Designing a nanobody against a DUF4157 domain-containing protein

This site on a DUF4157 domain-containing protein poses a mixed chemical problem. Its helices expose greasy side chains and tyrosines, while neighboring loops carry charges and backbone polar groups. A binder must cover the oily surface without stranding polar atoms that would otherwise hydrogen-bond to water.

Target sequence: MKIVQNKLIPPKGFIAITLFGVVFARKELNETSKNHEAIHVKQGNEMLWVFFYLWYCIEWLIRLIQYRDKMLAYYNISFEREAYINQLDDEYLIKRKLFSWIKYL

Starting nanobody: QVQLQESGGGLVQAGGSLRLSCAASGSIDDIYLAGWYRQAPGKQRELLASINEKGITIYADSVKDRFTISRDNAKNTVYLQINSLKPEDTAVYYCNSLIDEDDDDFEFYWGQGTQVTVSS

Numbering runs sequentially along each chain, not by an antibody scheme. All structures and outcomes here are computed predictions, not measurements. Edited residues always belong to the binder, whose variable loops are CDR1, CDR2 and CDR3.

The first mutant has arginine in place of Tyr32 (CDR1), lysine in place of Ile58 (CDR2) and proline in place of Leu98 (CDR3). Predicted affinity falls. Tyr32 originally rests on target Met71, which Leu98 grazes, and Ile58 on target Tyr67 and Leu72. The mutant cannot be placed reliably, so its contacts are unknown, but lysine may suit that greasy patch poorly.

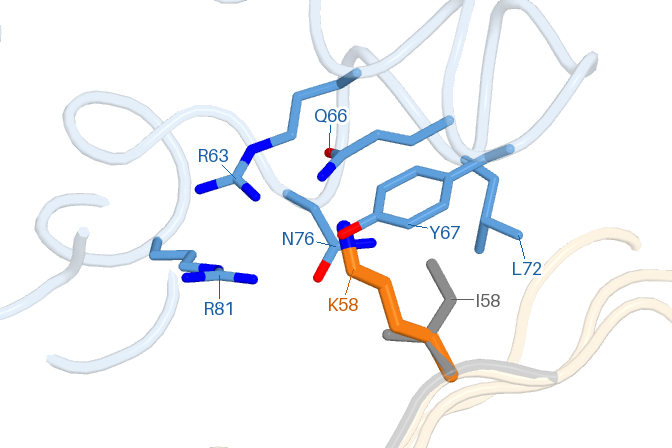
Lysine in place of Ile58, overlaid on the earlier pose near target Tyr67 and Leu72, with the old side chain gray, the new orange and target residues blue. These views use one predicted model apiece and draw its polar contacts as dashes; only those that persist from model to model count as bonds in the text.

Aspartate in place of Asn52 (CDR2), tyrosine in place of Leu98 and isoleucine in place of Phe108 (CDR3) are computed to be unfavorable. No dependable complex emerges. Asn52 hydrogen-bonds to target Asp69, which an aspartate might repel, and Phe108 lies against target Tyr75 and Tyr84.

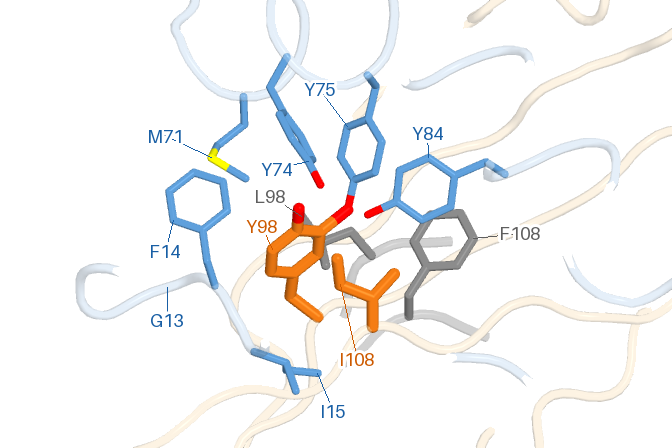
Tyrosine at 98 and isoleucine at 108, with target Met71, Tyr75 and Tyr84.

In CDR1, alanine in place of Leu33, glycine in place of Ala34 and arginine in place of Gly35 are predicted to weaken binding. The docking is uncertain. Alanine would give up Leu33's cover of target Leu72 and Tyr75, and arginine may not fit where Gly35 brushes Tyr75.

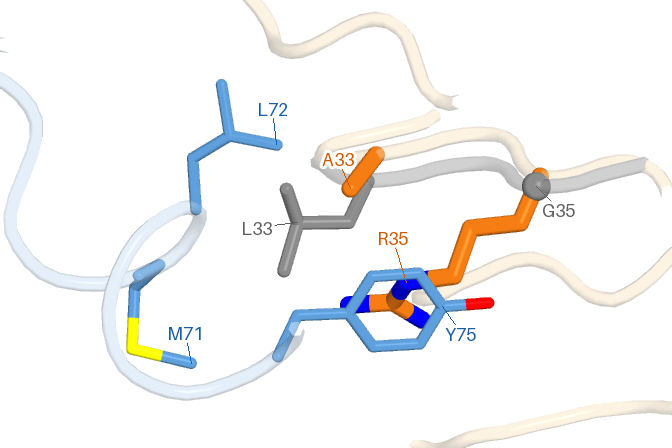
Alanine at 33 and arginine at 35, overlaid on the earlier pose by target Leu72 and Tyr75.

With alanine in place of Glu53 (CDR2), threonine in place of Asn96 (CDR3) and aspartate in place of Phe108, the nanobody is expected to be a weaker binder. Its placement is unresolved. Glu53 has no lasting contact, but Asn96 hydrogen-bonds to target Tyr75, and aspartate is an unlikely substitute for a ring among tyrosines.

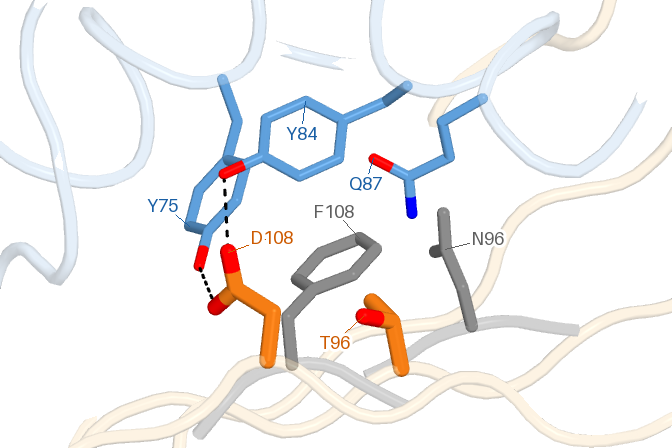
Aspartate at 108 and threonine at 96, with target Tyr75 and Tyr84.

Proline in place of both Gly35 and Ser50 (CDR2), with leucine in place of Ile58, is predicted to be damaging. The model settles on no trustworthy arrangement. Both prolines land beside target Tyr75 and, lacking a backbone NH, might distort the nanobody's strands.

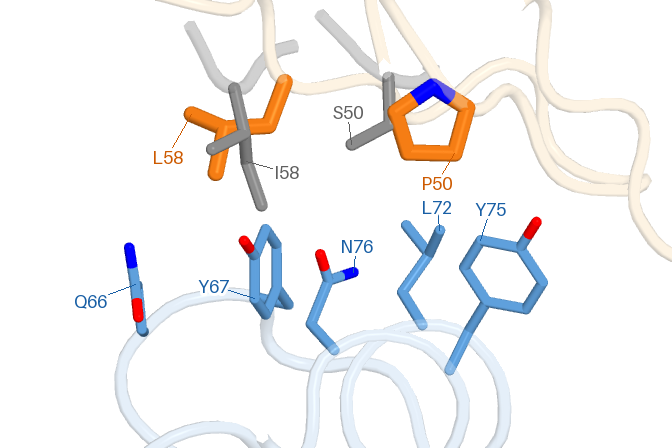
Leucine at 58 and proline at 50, with target Tyr67, Leu72 and Tyr75.

Leucine in place of Gly35 and phenylalanine in place of Ile56 (CDR2) lower predicted affinity. Ile56 sits on target Leu72, and the new contacts cannot be read with confidence. Every replacement of Gly35 has accompanied a loss, which suggests little room there, though none is tested alone.

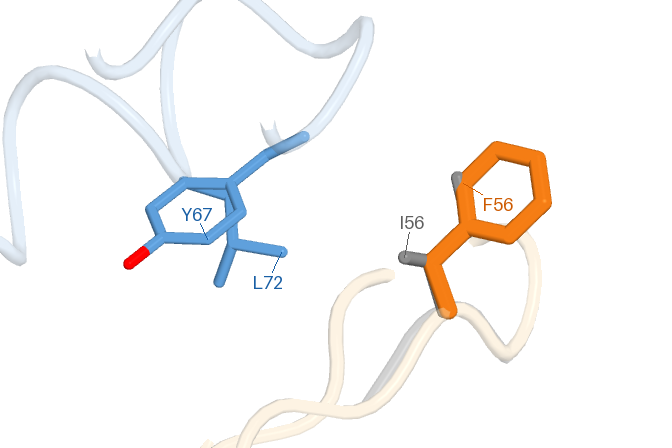
Phenylalanine at 56, overlaid on the earlier pose by target Tyr67 and Leu72.

Aspartate in place of Tyr32 and histidine in place of Phe108 are computed to be unfavorable. The binding mode is unclear, but both edits put more polar groups where rings met target Met71, Tyr75 and Tyr84.

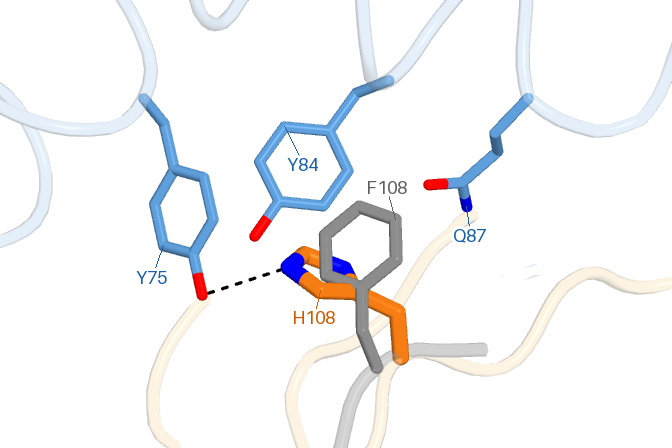
Histidine at 108, with target Tyr75 and Tyr84.

A mutant with leucine in place of Tyr32 and phenylalanine in place of Lys54 (CDR2) is expected to bind more weakly. It too lacks a credible docking. Lys54 only skims target Asp69, so the old contacts explain little, and the starting nanobody remains the best design so far.

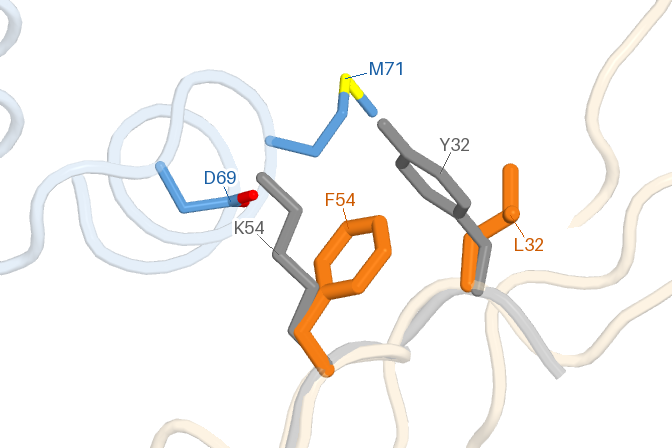
Leucine at 32 and phenylalanine at 54, overlaid on the earlier pose by target Met71 and Asp69.

With serine in place of Asn52 and, in CDR3, glutamate in place of Asp102 and aspartate in place of Glu107, predicted affinity rises. Serine keeps the hydrogen bond to target Asp69 and the contact with Leu72, while Glu102 stays off the interface. Asp107 newly meets target Ile15, and binder Phe108 reaches target Tyr74, so CDR3 may be better seated. All three edits carry forward.

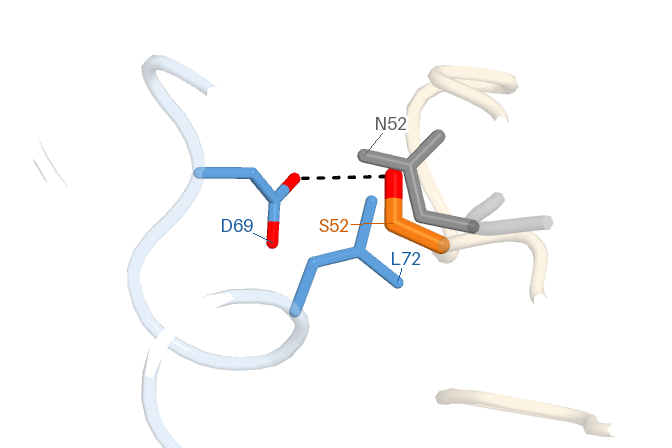
Serine at 52, with target Asp69 and Leu72.

Arginine in place of both Tyr32 and Leu98 is predicted to strengthen binding. Arg32 lets go of target Met71, but Arg98 lies along it and hydrogen-bonds to the backbone of target Gly13. A long, greasy stem with a polar tip plausibly suits this boundary. Binder Ser50 also gains a hydrogen bond to target Asn76, and binder Phe106 meets target Phe14. Both arginines join the best design so far, although Arg32 appeared earlier in a losing combination.

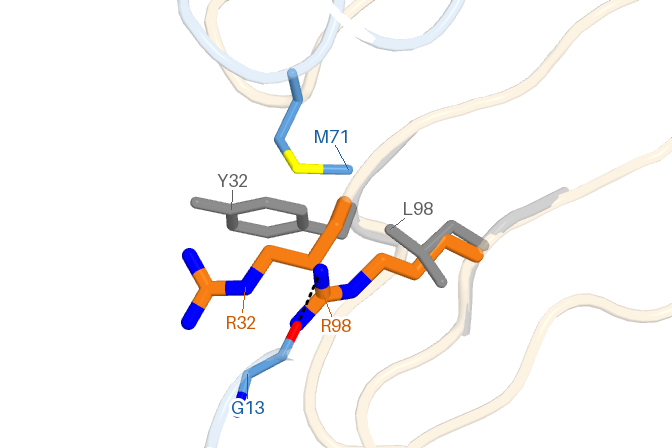
Arginines at 98 and 32, with target Gly13 and Met71.

Leucine in place of Ile58, glutamate in place of Phe106 (CDR3) and tyrosine in place of Asp107 make predicted affinity fall sharply. Leu58 loses target Leu72. Phe106 covered target Gly13, Phe14 and Ile15 and made a backbone hydrogen bond to Lys27, whereas glutamate retains only Gly13. Tyr107 hydrogen-bonds to target Ser33 but gives up a salt bridge to Lys27. Loosening the hold on these loops probably costs more than the new bond repays.

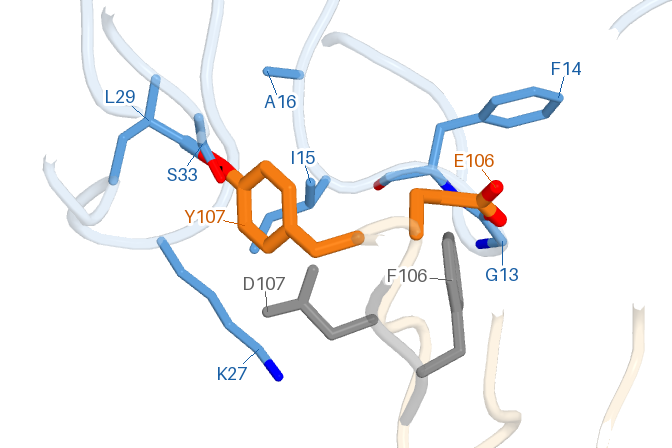
Tyrosine at 107 and glutamate at 106, with target Gly13, Phe14, Ile15, Lys27 and Ser33.

Asparagine in place of Ser50, methionine in place of Thr57 (CDR2) and serine in place of Arg98 are predicted to be damaging. Asn50 keeps the bond to target Asn76 but shifts from Tyr75 to Leu72, and Met57 makes no stable contact. Ser98 trades target Gly13 and Met71 for Tyr75, while the binder's framework Tyr37 loses its hold on that ring. The new hydrogen bond to Tyr75 apparently does not compensate.

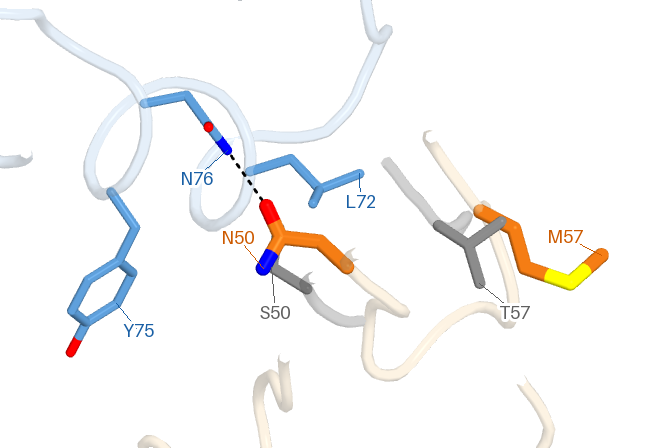
Asparagine at 50 and methionine at 57, with target Leu72, Tyr75 and Asn76.

Valine in place of Leu33 and histidine in place of Phe108 yield a predicted weaker binder. Valine still touches target Met71, Leu72 and Tyr75. Histidine hydrogen-bonds to target Tyr84 but leaves Tyr75, suggesting that a nonpolar ring spanning both tyrosines serves better.

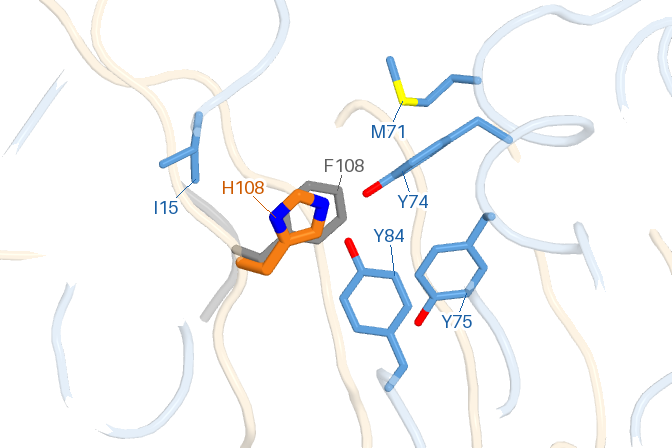
Histidine at 108, with target Tyr74, Tyr75 and Tyr84.

Asparagine in place of Ser52, arginine in place of Ile56 and tyrosine in place of Phe106 are computed to be unfavorable. Asn52 keeps the bond to target Asp69, and Arg56 adds one to the backbone of target Tyr67. Tyr106 bonds to the target's Gly13 backbone but loses Ile15 and Lys27. Binder Glu53 also approaches target Asp69, so repulsion may contribute.

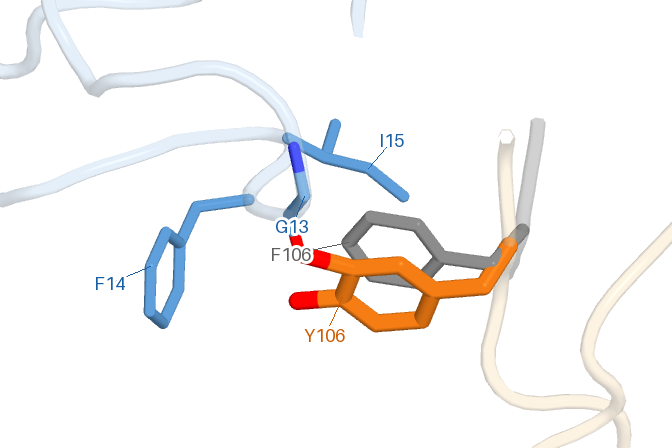
Tyrosine at 106, with target Gly13, Phe14 and Ile15.

In CDR2, arginine in place of Ile51 and phenylalanine in place of both Thr57 and Ile58 are predicted to weaken binding greatly. The nanobody shifts position. All three originally lie near target Leu72; now Arg51 makes no lasting contact, Phe57 meets target Tyr75, Arg81, Tyr84 and Ile85, and Phe58 moves to Ile85. Binder Leu33 loses target Met71 and Leu72, and binder Tyr37 its bond to Tyr75. The added bulk seems to displace the original fit.

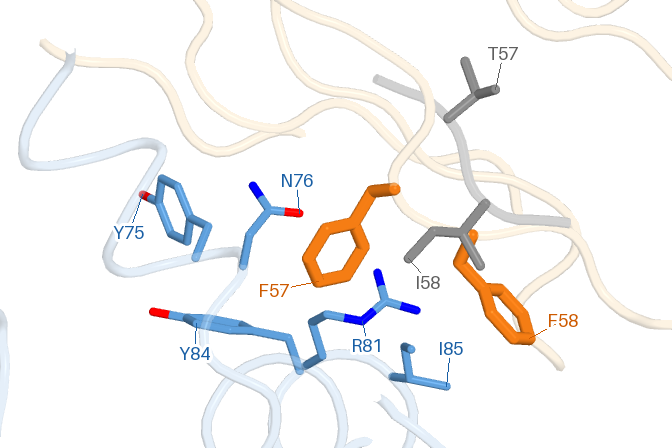
Phenylalanines at 57 and 58 near target Tyr75, Arg81, Tyr84 and Ile85, with the old binder overlaid on the new pose.

With alanine in place of Ser50, valine in place of Asn96 and isoleucine in place of Phe106, predicted affinity falls steeply. No reliable complex forms in the model. These edits remove the side chains that hydrogen-bond to target Asn76 and Tyr75, along with the ring covering target Gly13 to Ile15, and any of those losses could matter.

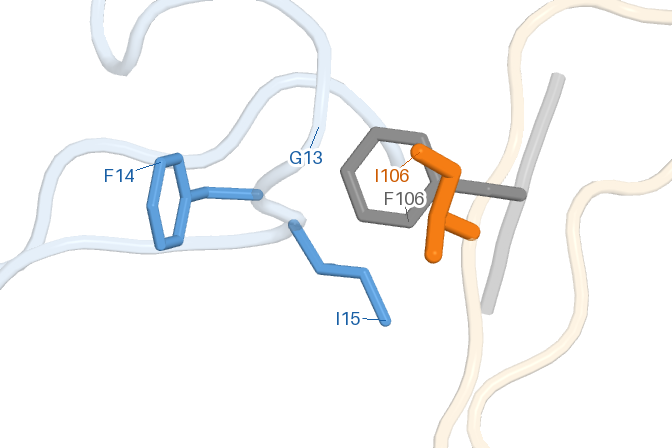
Isoleucine at 106, with target Gly13, Phe14 and Ile15.

Serine in place of Ile56, alanine in place of Ile58 and tyrosine in place of Phe106 are predicted to be advantageous. Ser56 exchanges target Leu72 for a hydrogen bond to Asp69, while Ala58 still touches Tyr67 and Leu72. Tyr106 keeps the old ring's contacts and adds hydrogen bonds to the target backbone at Gly13, Phe14 and Ile15. The same tyrosine featured in a losing mutant, so its benefit may depend on the accompanying CDR2 residues. All three edits are kept.

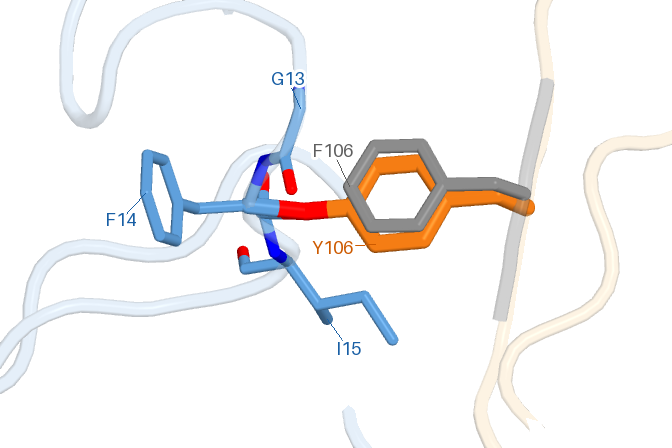
Tyrosine at 106, with target Gly13, Phe14 and Ile15.

This mutant is the overall best and is expected to bind far more strongly than the start, though its modelled interface is only moderately confident. It carries Arg32, Ser52, Ser56, Ala58, Arg98, Glu102, Tyr106 and Asp107.

Final sequence: QVQLQESGGGLVQAGGSLRLSCAASGSIDDIRLAGWYRQAPGKQRELLASISEKGSTAYADSVKDRFTISRDNAKNTVYLQINSLKPEDTAVYYCNSRIDEEDDDYDFYWGQGTQVTVSS

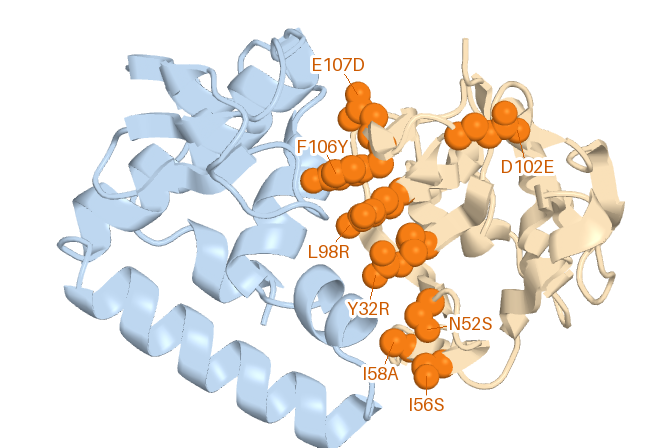
The final complex, with the target pale blue, the binder pale orange and changed side chains as orange spheres.

Although no edit is tested alone, the predictions favor keeping target Tyr75 surrounded, with binder Leu33 and Phe108 supplying nonpolar cover, Tyr37 and Asn96 hydrogen-bonding to it, and Ser50 bonding to neighboring Asn76. Framework Gln44 and Trp110 extend the interface to target Tyr104 and Leu88. In CDR2 they favor small hydroxyl side chains at 52 and 56 for target Asp69, and a small nonpolar one at 58. In CDR3 they favor arginine at 98 and an aromatic ring at 106 against the target's Gly13 to Ile15 loop, with nearby acidic residues for Lys27. They disfavor combinations that replace Gly35 or Phe108, add bulk at 56 to 58, remove the ring at 106 or strip the polar groups from 50 and 96.